Client: My target is the SEC7 domain of Dictyostelium discoideum secG: QLAAEKQKLLLIKAAIAQFNSHPKKGIEFIVANGVISEKNPKEVAHFLLTHSELSKQSIGEYIGEGDDFNLQVLHAFVDELNFFGLDFDVALRKYLLTFRLPGEAQKIDRMMEKFASQFYQHNPENKVFVNQDAVYVLAFSVIMLNTDAHNPNIKKKMTKAEFLRNNSGINSGDDLPPDFMENLYDKIVTN

My starting minibinder has 94 residues: VTLEEAFEIASKGTRESQAEAITLILEEVKRKSKEAGVIELDEKFIDALEYLQAAAKEYKKVDSEENRVAALEAFLFALANFRLWLKLFEERNS

Computed backbone of the complex, before any changes:
């Protein structure tokens, strides 16, 4: 009983090391050695969300891949995250803390599209966003603002007025409420 | 080539080919706007495309890894914004 638990912990450590080096091989290892019971997207997504020693960079690269299985893992990964009742900035932070965005535009795009659709579906009573397209565009705007505000190599910072102007009309041709946008700016800039 | 098809082209490919495609699309949109009169194209749509062109050119030029993330994020926002205005433009003219 205790020996079996120690063996499983050793397998998990080895799986983490392999995933952090080569994500696809790491997933193959956890299936082959029974760390998860079968190769299915929900069990893989749960594994990725529940082992803090996994590299956030490797998670991002894995769930950003365009292959059918990896896409199903992305969807299960986002489905397991609960955005119900969360403010937009809280939900976006919750999502982006679980992985590091990969360095490829197409990967980032599919990952943010899934966030936007899931956030919108979880918050149907919101009074801010007309549709998920507004969520999608604002998410990229906030990612850009966060880097601008917190990267010491960027000397001229985006002002609150510039942030509002950059997002003009993104709510299906209308502005998002100005007080919402000003508060969002303050939250991102102060962290 | 529809404007929706042009968006698909601009969202794919290398940084260099994306910048070139966007420049050509902007020139074609401006030419058609001049021929058809001003009411065919929204000023906001044109502004979004010009913003995307500037962001794509900056992303293409960046050489350092430390500046690459910031340029990529700006390009992605510009692309998301252009996608929105392209969709709104297509809905008004369909």
């Amino acid at each position: 009983q205790l020996a079996a638990e120690k063996q499983k912990l050793l397998l998990i450590k080895a799986a983490i090391a392999q995933f952090n080096s080569h994500p696809k091989k790491g997933i193959e290892f956890i299936v082959a050695n029974g760390v998860i019971s079968e190769k299915n997207p929900k069990e893989v997504a749960h594994f990725l969300l529940t082992h803090s020693e996994l590299s956030k960079q490797s998670i991002g690269e894995y769930i950003g891949e365009g292959d059918d299985f990896n896409l199903q893992v992305l969807h299960a990964f986002v489905d397991e995250l609960n955005f119900f009742g969360l403010d937009f900035d809280v939900a976006l932070r919750k999502y982006l803390l679980t992985f590091r965005l990969p360095g490829e535009a197409q990967k980032i795009d599919r990952m943010m599209e899934k966030f936007a659709s899931q956030f919108y579906q979880h918050n149907p009573e919101n009074k801010v966003f007309v549709n998920q397209d507004a969520v999608y565009v604002l998410a990229f705007s906030v990612i850009m603002l966060n880097t601008d505000a917190h990267n010491p190599n960027i000397k001229k910072k985006m002002t609150k007025a510039e942030f509002l102007r950059n997002n003009s009309g993104i709510n299906s041709g209308d502005d998002l409420p100005p007080d919402f946008m000003e508060n969002l700016y303050d939250k991102i800039v102060t962290n | 080539v529809t404007l929706e098809e042009a968006f698909e082209i601009a969202s794919k490919g290398t940084r260099e080919s994306q910048a070139e495609a966007i420049t050509l699309i902007l020139e074609e949109v401006k030419r058609k706007s001049k021929e058809a009169g001003v009411i065919e194209l929204d000023e906001k749509f044109i502004d979004a495309l010009e913003y995307l062109q500037a962001a794509a050119k900056e992303y293409k030029k960046v050489d350092s890894e430390e500046n690459r993330v910031a340029a990529l994020e700006a390009f992605l926002f510009a692309l998301a914004n252009f996608r929105l205005w392209l969709k709104l433009f297509e809905e008004r003219n369909s």

Where do they meet?

Consultant: Binder helix 4 lies along a hydrophobic patch including target Ile108, Val137, Phe140 and Met144, bordered by acidic residues. All structures and binding outcomes here are predictions from modeled complexes, not measurements.

Client: Take binder mutations aspartate in place of Glu28, threonine in place of Ile39 and glutamine in place of Glu73. Only Glu73, on helix 4, contacts the target, touching Ile143 and hydrogen-bonding to Thr147.

Consultant: This design outperforms the start in silico and becomes the current lead. Gln73 keeps both partners. A neutral amide may suit this greasy neighborhood better, though no mutation is isolated.

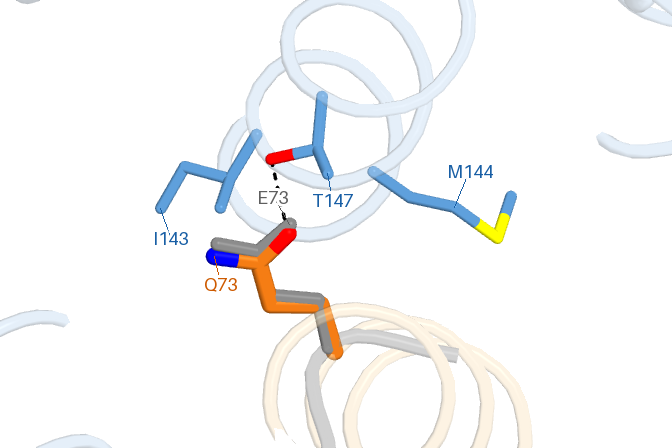
Glutamine (orange) in place of Glu73 (gray), with target Ile143, Met144 and Thr147 (blue). Throughout, dashed lines are the polar contacts of just the one model drawn; the text counts only contacts that most of the models share.

Client: What about phenylalanine in place of both Tyr51 and Gln73, glutamate in place of Lys61 and leucine in place of Asn81? Tyr51, on helix 3, grazes target Met144, Asn81 grazes target Val137, and Lys61 lacks contacts.

Consultant: It ties, so the current lead stays. Phe73 trades the hydrogen bond for packing that reaches target Leu101, perhaps an even exchange.

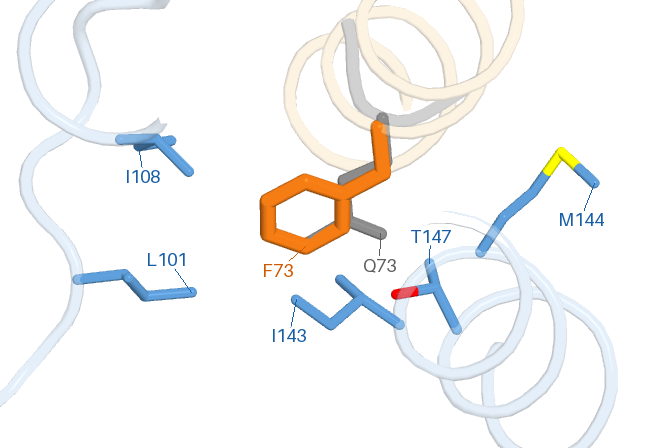
Phenylalanine in place of Gln73, with target Leu101, Ile143 and Thr147.

Client: And isoleucine in place of Tyr51, glutamate in place of Leu76 and tyrosine in place of Lys87? Leu76 nestles against target Ala105, Ile108 and Phe140; Lys87 pairs with target Asp133.

Consultant: It underperforms by a wide margin in silico, with no reliable docking arrangement. Burying a charge in the hydrophobic patch is the likeliest cause.

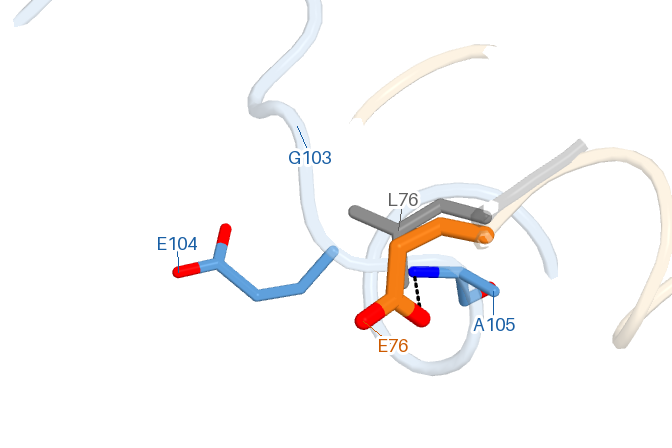
Glutamate in place of Leu76, with the old binder overlaid on the new pose, near target Gly103, Glu104 and Ala105.

Client: Consider helix 4: threonine in place of Val69, arginine in place of Leu79, leucine in place of Asn81 and glutamine in place of Leu86. Only Asn81 reaches the target.

Consultant: This design outperforms the current lead in silico and replaces it. Arg79 forms a salt bridge with target Asp109, and Leu81 rests against target Val137. Both plausibly help, matching charge to the rim and a nonpolar chain to the patch.

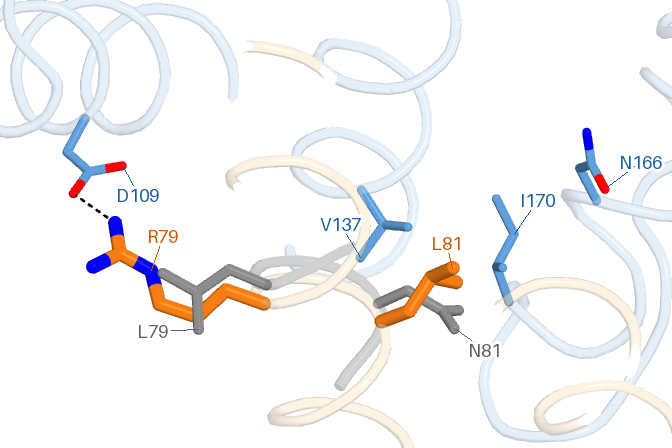
Leucine in place of Asn81 and arginine in place of Leu79, with target Asp109 and Val137.

Client: How about tyrosine in place of Ala19, phenylalanine in place of Tyr51, asparagine in place of Asp63 and valine in place of Thr69? Tyr51 now meets target Met158, Glu162 and Asn166, Thr69 brushes target Thr147, and the others lack contacts.

Consultant: The prediction holds level. Phe51 keeps all three neighbors, suggesting the hydroxyl is dispensable.

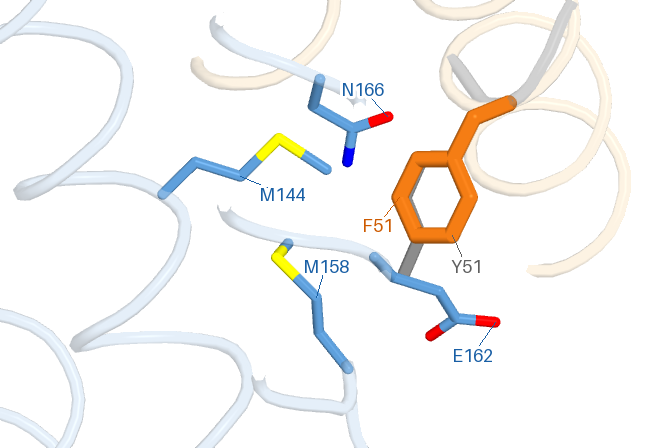
Phenylalanine in place of Tyr51, with target Met158, Glu162 and Asn166.

Client: On helix 3, leucine in place of Phe45, tyrosine in place of Ala55 and isoleucine in place of Tyr59? Phe45 touches target Gly169, Ala55 skims target Met144, and Tyr59 covers target Met144 and Ile154.

Consultant: Another draw. Tyr55 adds packing and a hydrogen bond to target Asp148, but the smaller Leu45 and Ile59 shed contacts, possibly canceling the gain.

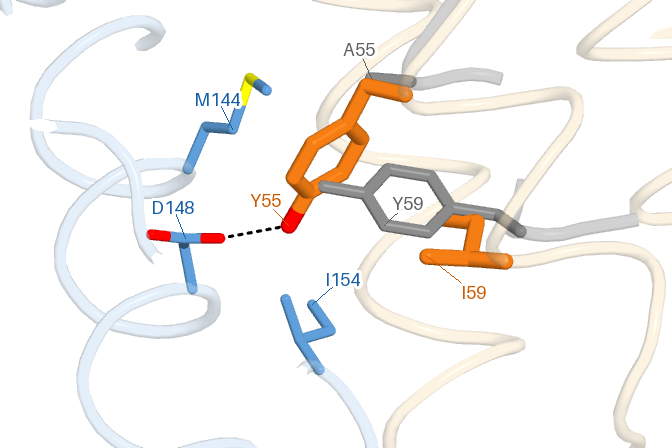
Tyrosine in place of Ala55 and isoleucine in place of Tyr59, with target Met144, Asp148 and Ile154.

Client: Tyrosine in place of Gln18 on helix 2, and isoleucine in place of Val38 in a loop? Neither original steadily touches the target.

Consultant: In silico it outperforms, becoming the current lead. Tyr18 only grazes target Gly103, but Phe7 on binder helix 1 now settles against target Ala105, Gln106 and Asp109. The benefit may be indirect.

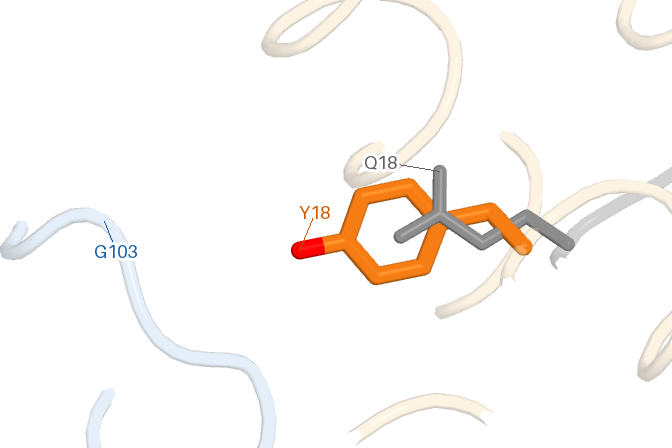
Tyrosine in place of Gln18, with target Gly103.

Client: What of methionine in place of Gln73 and phenylalanine in place of Arg79? The originals bond to target Thr147 and Asp109, respectively.

Consultant: The two designs are comparable. Both polar links vanish, while Met73 still lies against target Ile143 and Met144, so neither link appears essential.

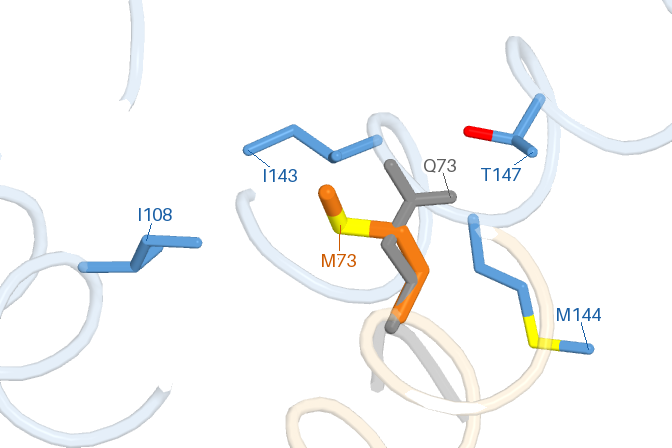
Methionine in place of Gln73, with target Ile143, Met144 and Thr147.

Client: And asparagine in place of Phe7, with serine in place of Ala80? Phe7 covers target Ala105, Gln106 and Asp109; Ala80 faces target Tyr136, Val137 and Phe140.

Consultant: That slightly underperforms in silico. Ser80 keeps its neighbors, but Asn7 hardly reaches the target and binder Leu72 loses its contacts. Reduced nonpolar packing may explain the dip.

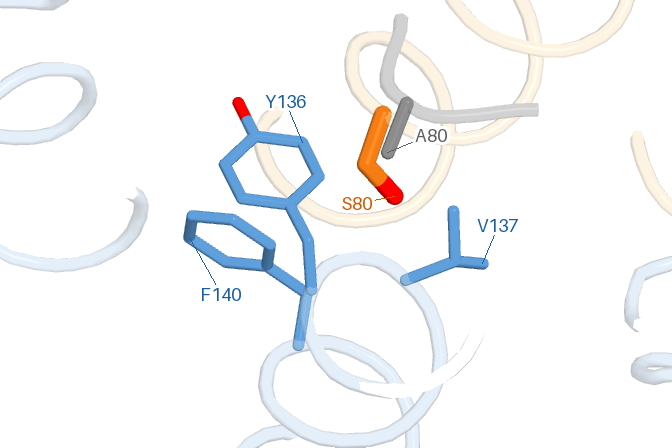
Serine in place of Ala80, with target Tyr136, Val137 and Phe140.

Client: Suppose leucine in place of Phe7, phenylalanine in place of Tyr51 and tryptophan in place of Gln73? Their respective target partners include Ala105, Met158 and Thr147.

Consultant: By a small margin, it underperforms in silico. Trp73 spreads onto target Leu101, Ile108 and Phe140, yet Leu7 makes only glancing contact and binder Leu72 disengages. Those losses may outweigh the added coverage.

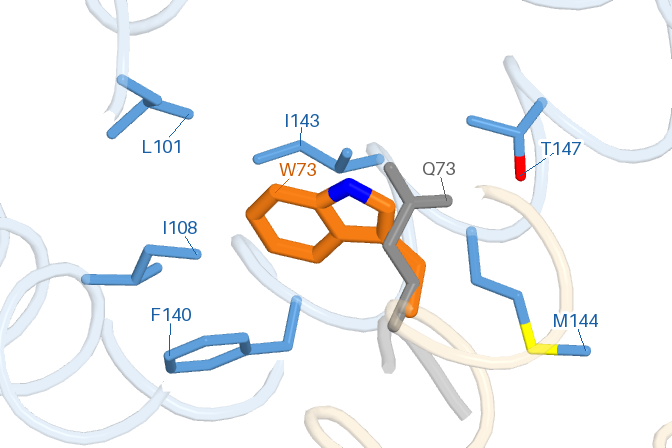
Tryptophan in place of Gln73, with target Leu101, Ile108 and Phe140.

Client: Then lysine in place of Glu20, phenylalanine in place of both Tyr51 and Arg79, and glutamate in place of Gln86? Only Tyr51 and Arg79 have target partners, including Met158 and Asp109.

Consultant: No appreciable change. Phe79 loses the salt bridge, but binder Arg83 switches from target Asp133 to Asp109, perhaps compensating.

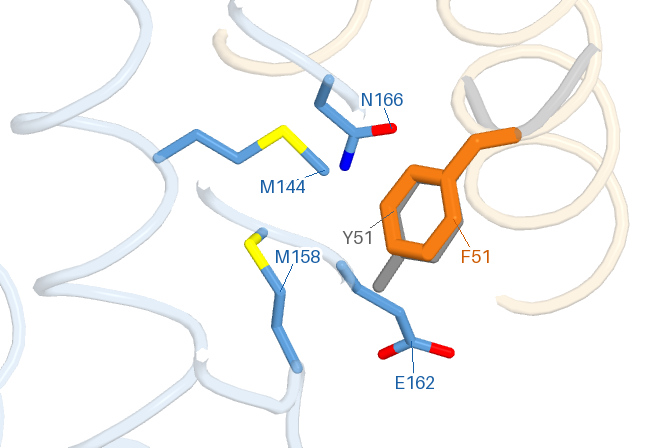
Phenylalanine in place of Tyr51, beside target Met158, Glu162 and Asn166.

Client: Aspartate in place of Leu41, leucine in place of Ala48 and tyrosine in place of Lys87? The originals contact target Gly173, Asn166 and Asp133, respectively.

Consultant: It comes out even. Leu48 keeps its partner, while Asp41 loses contact and the salt bridges from binder positions 44 and 87 disappear. These peripheral links seem expendable.

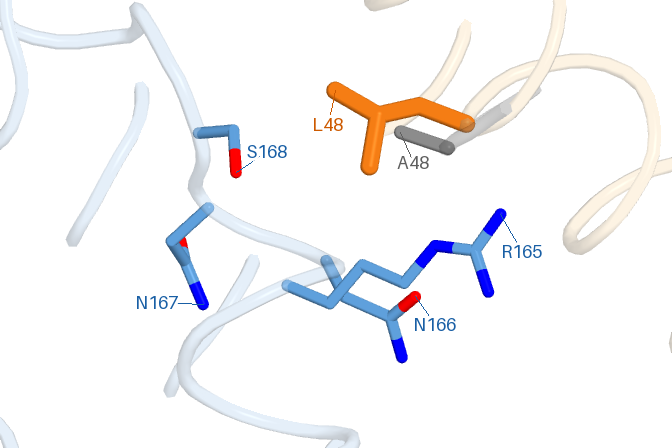
Leucine in place of Ala48, with target Arg165 and Asn166.

Client: What about glutamate in place of Lys57, which lacks contacts, and lysine in place of Arg79, which pairs with target Asp109?

Consultant: This matches the current lead. Lys79 preserves the salt bridge and hydrogen-bonds to target Tyr136, so either cation seems to fit.

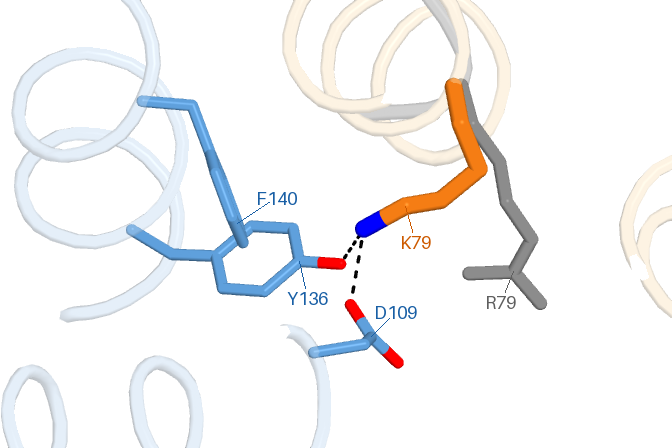
Lysine in place of Arg79, with target Asp109 and Tyr136.

Client: And arginine in place of Lys44, isoleucine in place of Arg68 and tryptophan in place of Leu81? In order, they engage target Asp175, the Gly103 backbone and Val137.

Consultant: The outcome is much the same. Arg44 keeps the salt bridge. Trp81 reaches target Ile170 and hydrogen-bonds to the target's Asn166 backbone, possibly offsetting the bond lost with Ile68.

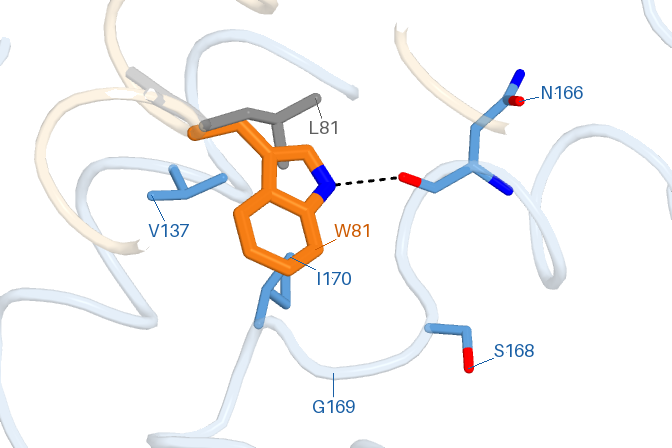
Tryptophan in place of Leu81, with target Val137, Asn166 and Ile170.

Client: Valine in place of Leu72 and asparagine in place of Leu88? On helix 4, Leu72 touches target Gly103, Ala105 and Ile108; Leu88 touches target Ser172.

Consultant: This design underperforms in silico. Val72 no longer reaches target Gly103, Asn88 loses its contact, and binder Phe7 lifts away. The leucines may brace the helix's two ends, though their effects cannot be separated.

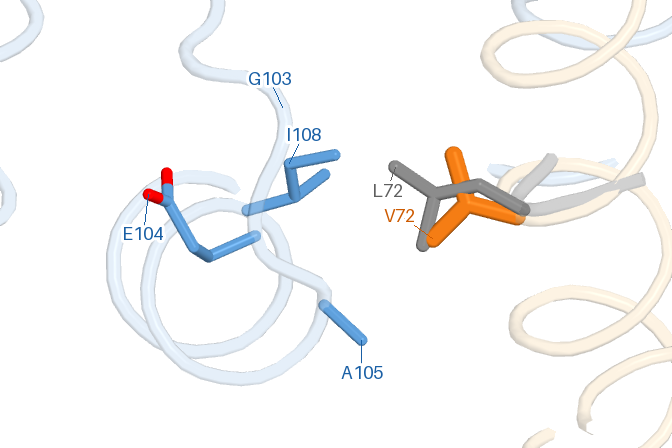
Valine in place of Leu72, with target Gly103, Ala105 and Ile108.

Client: Which design is best overall?

Consultant: The current lead, combining the mutation sets that introduce Gln73, Arg79 and Tyr18. It far outperforms the start in silico, with a confidently predicted interface: VTLEEAFEIASKGTRESYAEAITLILEDVKRKSKEAGITELDEKFIDALEYLQAAAKEYKKVDSEENRTAALQAFLFARALFRLWQKLFEERNS

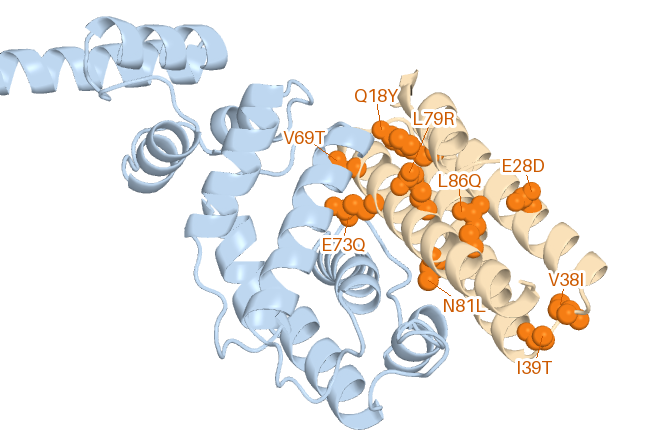
The whole final complex, target pale blue and binder pale orange, with side chains that differ from the start as orange spheres.

Client: So what does this target want?

Consultant: The predictions favor a nonpolar face on binder helix 4: Leu72, Leu76, Phe77, Ala80, Leu81, Leu84 and Leu88, flanked by aromatic rings at positions 7 and 51. Binder position 73 suits neutral glutamine, methionine or phenylalanine. Cations at 79, 83 and 87 complement the target's acidic rim, although individual salt bridges look replaceable.

Because the mutations come in groups, the cautions are inferences: avoid charge at binder position 76 above all, and be wary of shrinking Phe7 or Leu72, making 80 or 88 polar, or putting tryptophan at 73.